Q: How does a nanobody grip a site made of strands, loops and bits of helix, where charged side chains sit beside nonpolar ones and every buried polar group must give up water? The target is an HTH arsR-type domain-containing protein from Verrucomicrobiota.

Target sequence: MTSITTDRRVEIIKALAHPVRLEIAQSLADGPRCVSDFVEKFGCDMSTVSKHLTLMRKAGWVSCEKKGLQVYYQLSCECLPTFLRCIESIGEDTSACDC

Starting nanobody: EVQLVESGGGVVQPGGSLRLSCAASGFSLSTSNNWWYRQAAGIERELIASISSGGRTKYVDSVKGRFTISRDNSENTMYLQMNSLRAEDTGLYYCAAWLFKYEGGSHENGSLYWGQGTLVTVSS

The predicted pose of the binder on its target:
Amino acid sequence: MTSITTDRRVEIIKALAHPVRLEIAQSLADGPRCVSDFVEKFGCDMSTVSKHLTLMRKAGWVSCEKKGLQVYYQLSCECLPTFLRCIESIGEDTSACDC
Amino acid sequence: EVQLVESGGGVVQPGGSLRLSCAASGFSLSTSNNWWYRQAAGIERELIASISSGGRTKYVDSVKGRFTISRDNSENTMYLQMNSLRAEDTGLYYCAAWLFKYEGGSHENGSLYWGQGTLVTVSS
Repeated sequence: MTSITTDRRVEIIKALAHPVRLEIAQSLADGPRCVSDFVEKFGCDMSTVSKHLTLMRKAGWVSCEKKGLQVYYQLSCECLPTFLRCIESIGEDTSACDC
Repeated sequence: EVQLVESGGGVVQPGGSLRLSCAASGFSLSTSNNWWYRQAAGIERELIASISSGGRTKYVDSVKGRFTISRDNSENTMYLQMNSLRAEDTGLYYCAAWLFKYEGGSHENGSLYWGQGTLVTVSS
């Protein structure tokens, strides 16, 4: 198989289409984080944060390591921070995105 | 086994330069994401520079223009060139690496490794 389906591509894009998941992606651009860091940041319970991270992981945006009772995450896609910057500039009177 | 070992820390005057090294064993740095962090006394560890497996670099504003991260794949060593050092750069400097696992056509899993740190003191 040399390419993914349109449905799969939509699923991958939809994994970023949430305020919490965008913030997770932005935070991970600064290095690995554990689930407890996000629980503190968003003020929501562990299961809610884990659901967001699992959705992003299944889409291929993040990778994880379970280390005892902690689960650490890091971006799998090195272009994701650049993509987020492009999104931020779409509504601005600025230069075109440079990936 | 997987190891990261920092070296090159020391005492230097403001305005001086140091080059830190992070030697990796048990894996290739070129296929991992790598970072330099620092920790001043009583403060949380902070990211200062990153280099991705593809070679893309990023710096925090406080070090941009003064610090340069690089990697020598033949020596499996990452470097941090620190110029124009200031008192606020004093701290324990750590290297870190994230190794991706390729499973089922994706990088859903990985492993995070840290070095022990090397001390940098900038004092007049």

A: It needs a close fit and new partners for those polar groups. Every effect on binding described here, like every structure, is computed rather than measured. Numbering runs sequentially along each chain, not by an antibody scheme.

Q: What do the nanobody swaps R56N in CDR2 and L112F in CDR3 do?

A: Computed binding goes down. One removes a positive charge and the other adds an aromatic ring, but neither the start nor this candidate can be placed reliably on the target, so contacts offer no explanation.

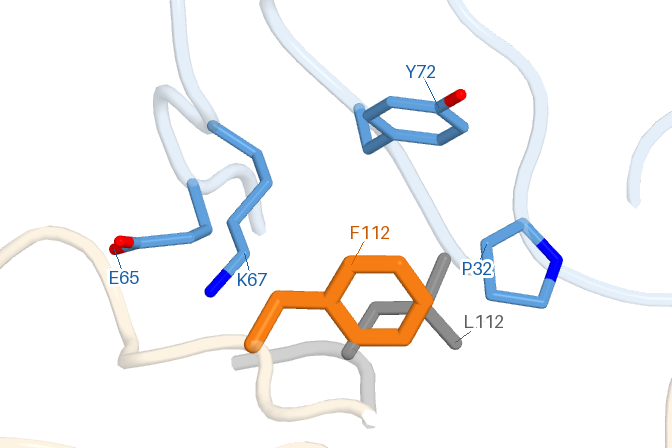
L112F, with the old side chain gray, the new one orange, and target Pro32, Glu65, Lys67 and Tyr72 blue. Only one of the repeated predictions is pictured each time, with dashes for its possible hydrogen bonds; a bond that most other predictions lack is treated as absent in the text.

Q: How about W35H in CDR1 with F100L in CDR3?

A: The predicted effect is negative. Both swaps shrink an aromatic side chain, though with placement still uncertain, no lost contact can be named.

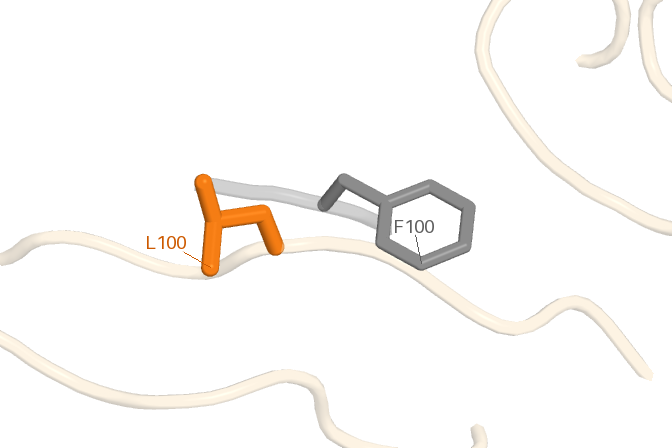
F100L in an overlay, with no target residue near enough to draw.

Q: And W98L with N109I, both in CDR3?

A: That pair is expected to hurt. Branched aliphatic groups replace an indole and an amide, again without a dependable structure to interpret. The start remains the working design.

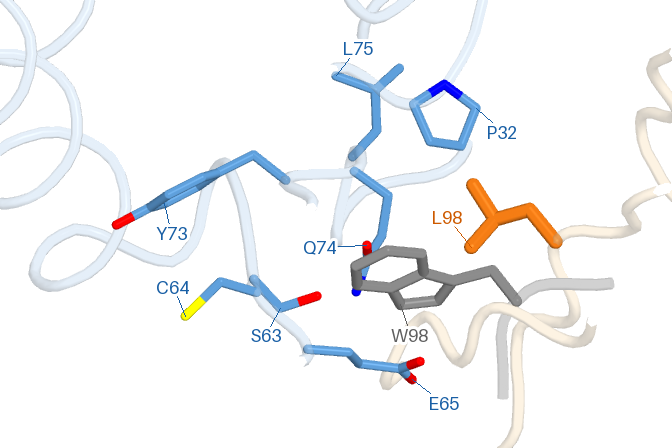
W98L among target residues including Pro32, Ser63, Tyr73 and Gln74.

Q: What about N109Y alone?

A: The modelled interface improves, and this becomes the working design. The nanobody now has a credible position, where its Tyr109 hydrogen-bonds to target Arg57, lies against Arg57 and Cys64, and reaches target Ser63 through a backbone hydrogen bond. Tyrosine plausibly suits arginine by offering both a flat face and a polar tip, a combination asparagine and isoleucine lack.

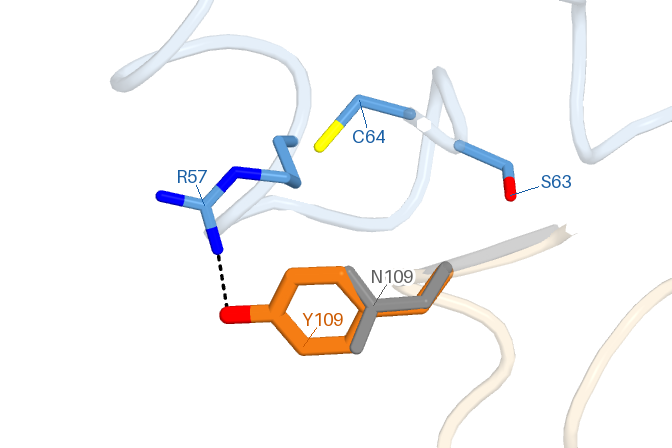
N109Y beside target Arg57, Ser63 and Cys64.

Q: From there, what happens with W35Y and L112A?

A: Computed binding goes down sharply, and the placement becomes uncertain. In the working design, Trp35 covers target Gly31, Pro32 and Gln74, while binder Leu112 also touches that proline. Shrinking both may strip away this shared packing.

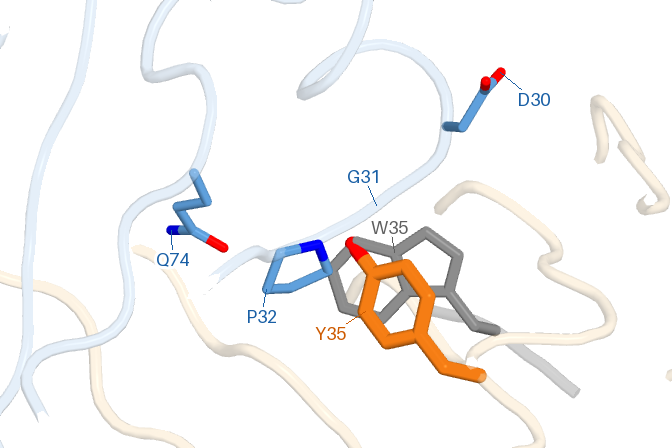
W35Y near target Asp30, Gly31, Pro32 and Gln74.

Q: Suppose CDR3 takes E108M and G110S?

A: They are predicted to be strongly deleterious, leaving no trustworthy complex. Binder Glu108 forms a salt bridge with target Arg57, which methionine cannot. Both original residues also hydrogen-bond to target Cys64, backbone to backbone, and a side chain at 110 might crowd that pairing.

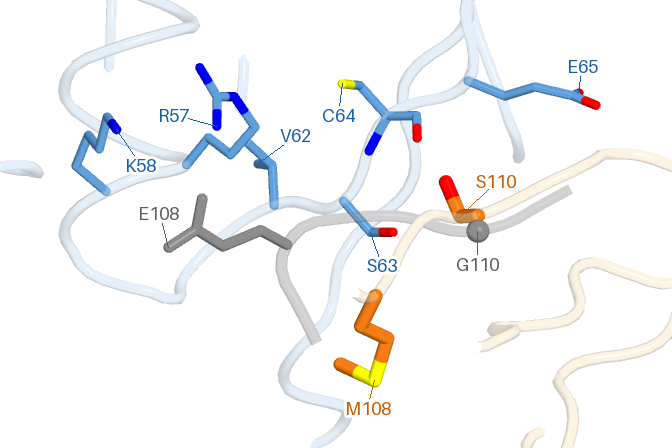
E108M and G110S overlaid near target Arg57, Ser63, Cys64 and Glu65.

Q: What of S53R in CDR2 with H107P in CDR3?

A: The predicted effect is positive, and both join the working design. Binder Ser53 only grazes target Glu78, whereas the longer arginine hydrogen-bonds to the backbone of target Ser76. Binder Pro107 keeps a backbone bond to that serine and may stiffen the loop, although binder residues 107, 109 and 110 lose their bonds to target Ser63. Either swap could account for the gain.

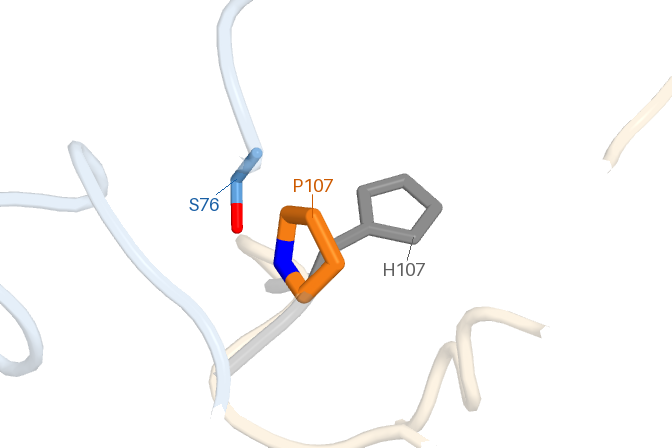
H107P beside target Ser76.

Q: How does K58F in CDR2 fare?

A: The modelled interface deteriorates. Binder Lys58 makes a salt bridge with target Asp30, which phenylalanine merely brushes. Losing the charge pair is the likely cost.

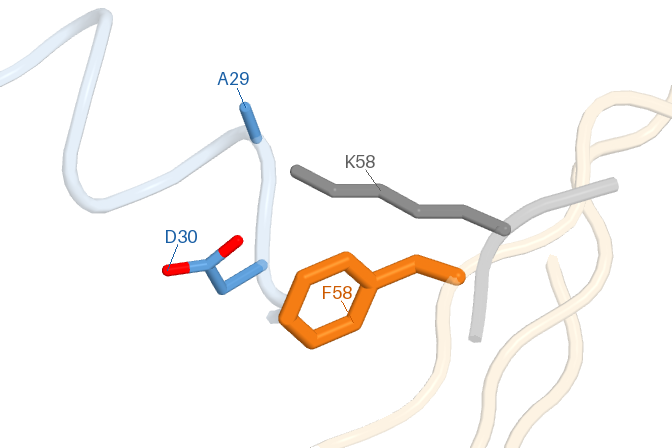
K58F next to target Ala29 and Asp30.

Q: And W98R together with L112V?

A: These are expected to hurt badly, and no clear binding arrangement survives. Binder Trp98 spreads across target Pro32, Ser63, Cys64, Tyr72, Tyr73 and Gln74, hydrogen-bonding to the serine. A flexible, charged arginine probably fills that space poorly, while valine may fall short of leucine's contacts with target Pro32 and Tyr72.

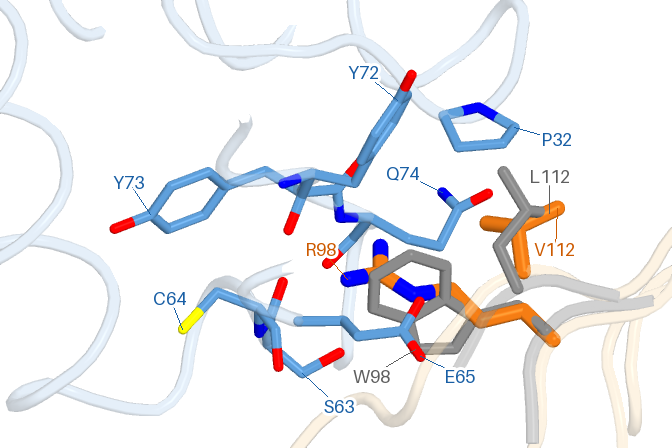
W98R and L112V overlaid near target Pro32, Ser63, Tyr72 and Gln74.

Q: What comes of G110A with S111L?

A: The predicted effect is strongly negative, with the nanobody's position unresolved. Leucine cannot supply the hydrogen bond from binder Ser111 to target Glu65, and alanine's methyl may disturb the backbone pairing with target Cys64.

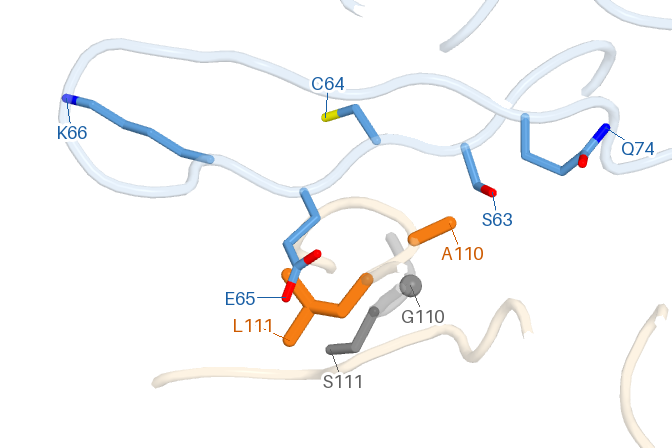
G110A and S111L overlaid by target Ser63, Cys64, Glu65, Lys66 and Gln74.

Q: What if W35Y is paired with E108G?

A: Computed binding drops steeply, and the candidate has no reliable placement. Glycine gives up the salt bridge and packing with target Arg57, and tyrosine offers target Pro32 less surface than tryptophan. Their shares cannot be separated.

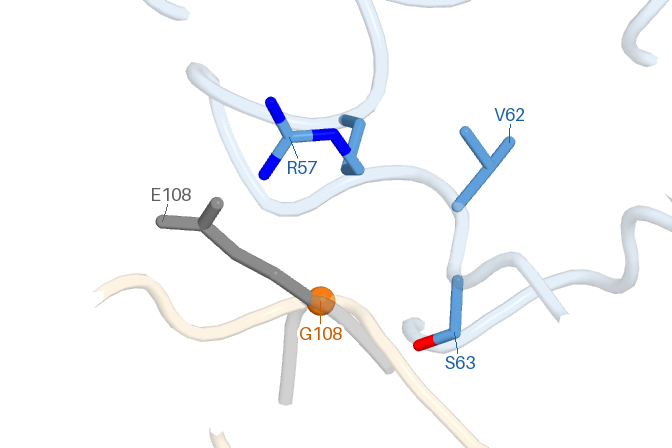
E108G near target Arg57, Val62 and Ser63.

Q: How about R56I with the CDR3 swap L99E?

A: Computed binding goes up, so the working design takes both. Binder Arg56 has a salt bridge to target Glu78 and a hydrogen bond to its backbone, while isoleucine retains only the packing there. Neither residue at binder position 99 touches the target steadily, so local contacts do not explain the gain. The backbones of binder residues 107, 109 and 110 do regain their bonds to target Ser63, suggesting that CDR3 settles differently.

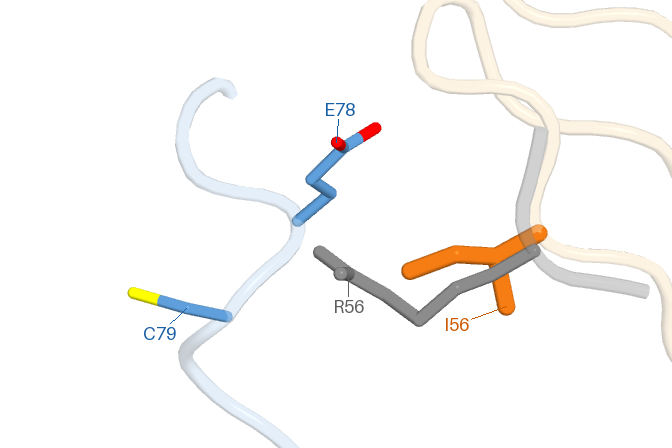
R56I beside target Glu78 and Cys79.

Q: What do E108N and S111P do?

A: The modelled interface deteriorates severely, with no dependable structure left. Asparagine lacks the charge that pairs with target Arg57, and proline lacks a hydroxyl for target Glu65 and may also distort the loop.

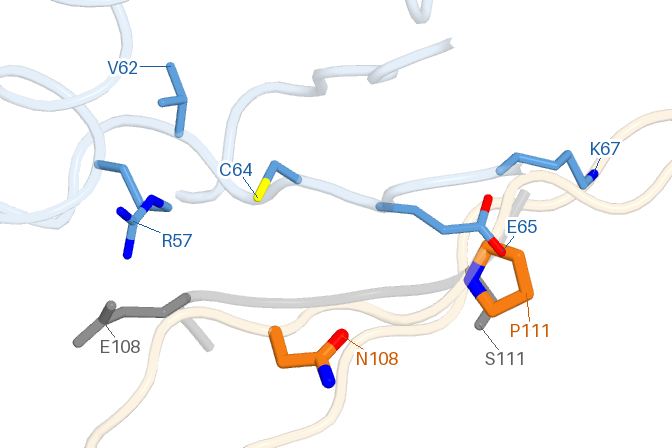
E108N and S111P overlaid near target Arg57, Cys64, Glu65 and Lys67.

Q: And E108D by itself?

A: It is predicted to be deleterious. Aspartate keeps the salt bridge to target Arg57 and the backbone bond to target Cys64. However, binder Tyr109 stops resting against the arginine, and both it and Pro107 lose their bonds to target Ser63. The shorter acid seems to keep its partner by displacing its neighbours.

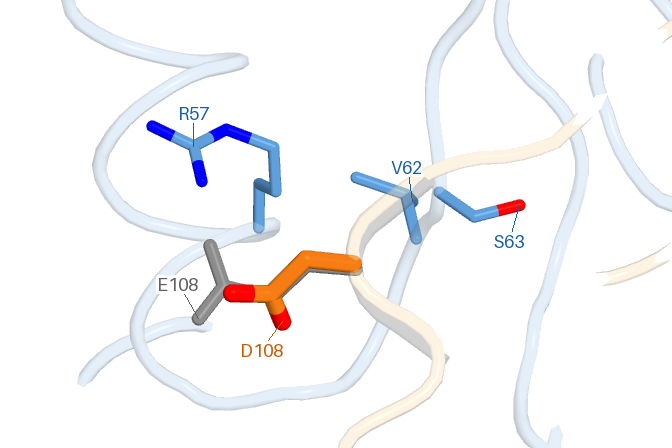
E108D with target Arg57, Val62 and Ser63.

Q: What about a candidate with W98V and P107A?

A: A large negative effect is predicted, and the placement is no longer clear. Valine is probably too small to cover tryptophan's patch around target Pro32 and Tyr72. Alanine may also loosen the backbone that bonds to target Ser63 and Ser76.

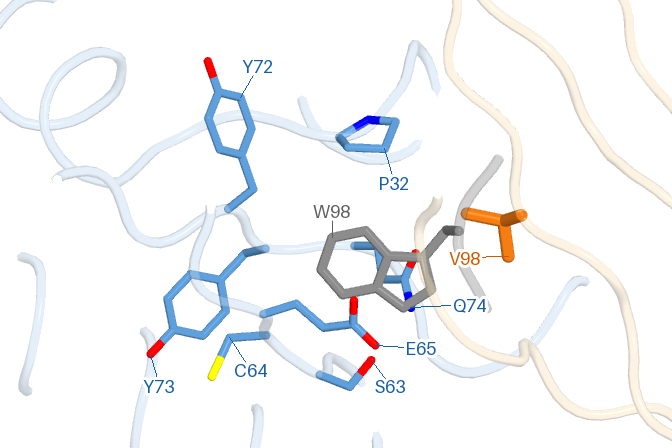
W98V facing target Pro32, Ser63, Tyr72, Tyr73 and Gln74.

Q: How do G110I and S111N compare with the working design?

A: They are expected to hurt greatly, and yield no convincing complex. Bulky isoleucine may block the close approach to target Ser63 and Cys64. Asparagine is polar, but may not match serine's geometry toward target Glu65.

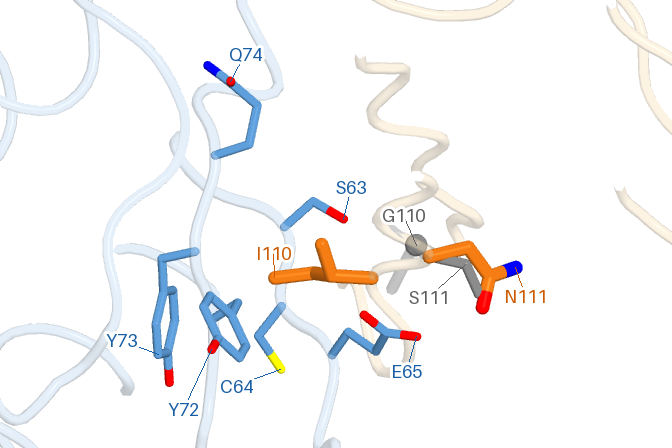
G110I and S111N overlaid near target Ser63, Cys64, Glu65 and Tyr72.

Q: What does S111M do alone?

A: Computed binding goes down. Methionine trades the hydrogen bond to target Glu65 for packing against target Lys67. Binder Trp98 and Tyr109 gain packing too, but binder residues 109 and 110 lose backbone bonds to target Ser63, as does binder Leu112 to target Lys67. The added contact apparently does not repay those losses.

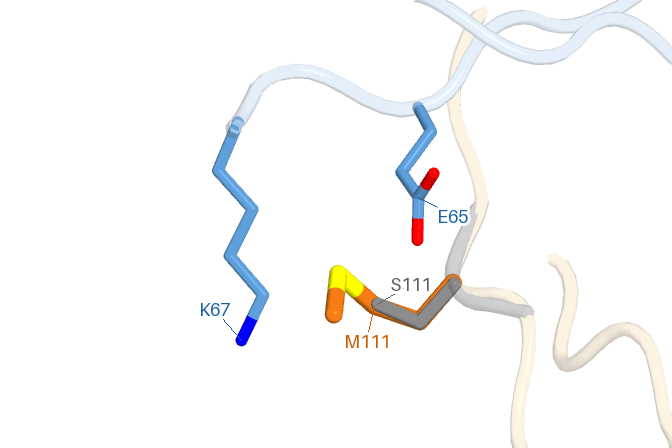
S111M beside target Glu65 and Lys67.

Q: Which candidate ranks highest overall?

A: The one carrying S53R, R56I, L99E, H107P and N109Y. Its predicted binding is far better than the start's, and its modelled interface is moderately confident.

Its sequence: EVQLVESGGGVVQPGGSLRLSCAASGFSLSTSNNWWYRQAAGIERELIASISRGGITKYVDSVKGRFTISRDNSENTMYLQMNSLRAEDTGLYYCAAWEFKYEGGSPEYGSLYWGQGTLVTVSS

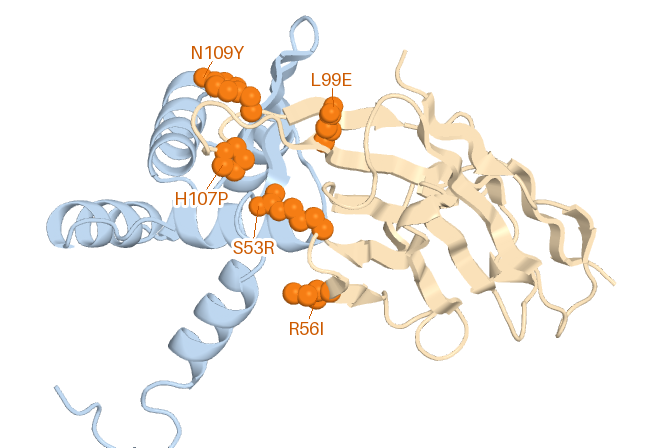
The whole complex, with the target pale blue, the binder pale orange and side chains that differ from the start as orange spheres.

Q: So what does this target want from a binder?

A: The predictions favor a CDR3 whose backbone hydrogen-bonds along the target strand from Ser63 to Lys67. Single swaps give the clearest preferences: glutamate's reach at binder position 108 and tyrosine at 109 for target Arg57, serine's small hydroxyl at 111 for target Glu65, and lysine at 58 near target Asp30, though in the best design it bonds to the backbone of target Ala29 instead.

Contacts and paired swaps suggest, less firmly, keeping binder Trp35, Trp98 and Leu112 around target Pro32, binder Phe100 against target Leu75, and Pro107 and Gly110 in the binder's loop. CDR2 meets target Ser76 and Glu78. The predictions disfavor shrinking the large aromatics, crowding the glycine, and trading the polar partners at binder positions 58 and 111 for hydrophobic bulk.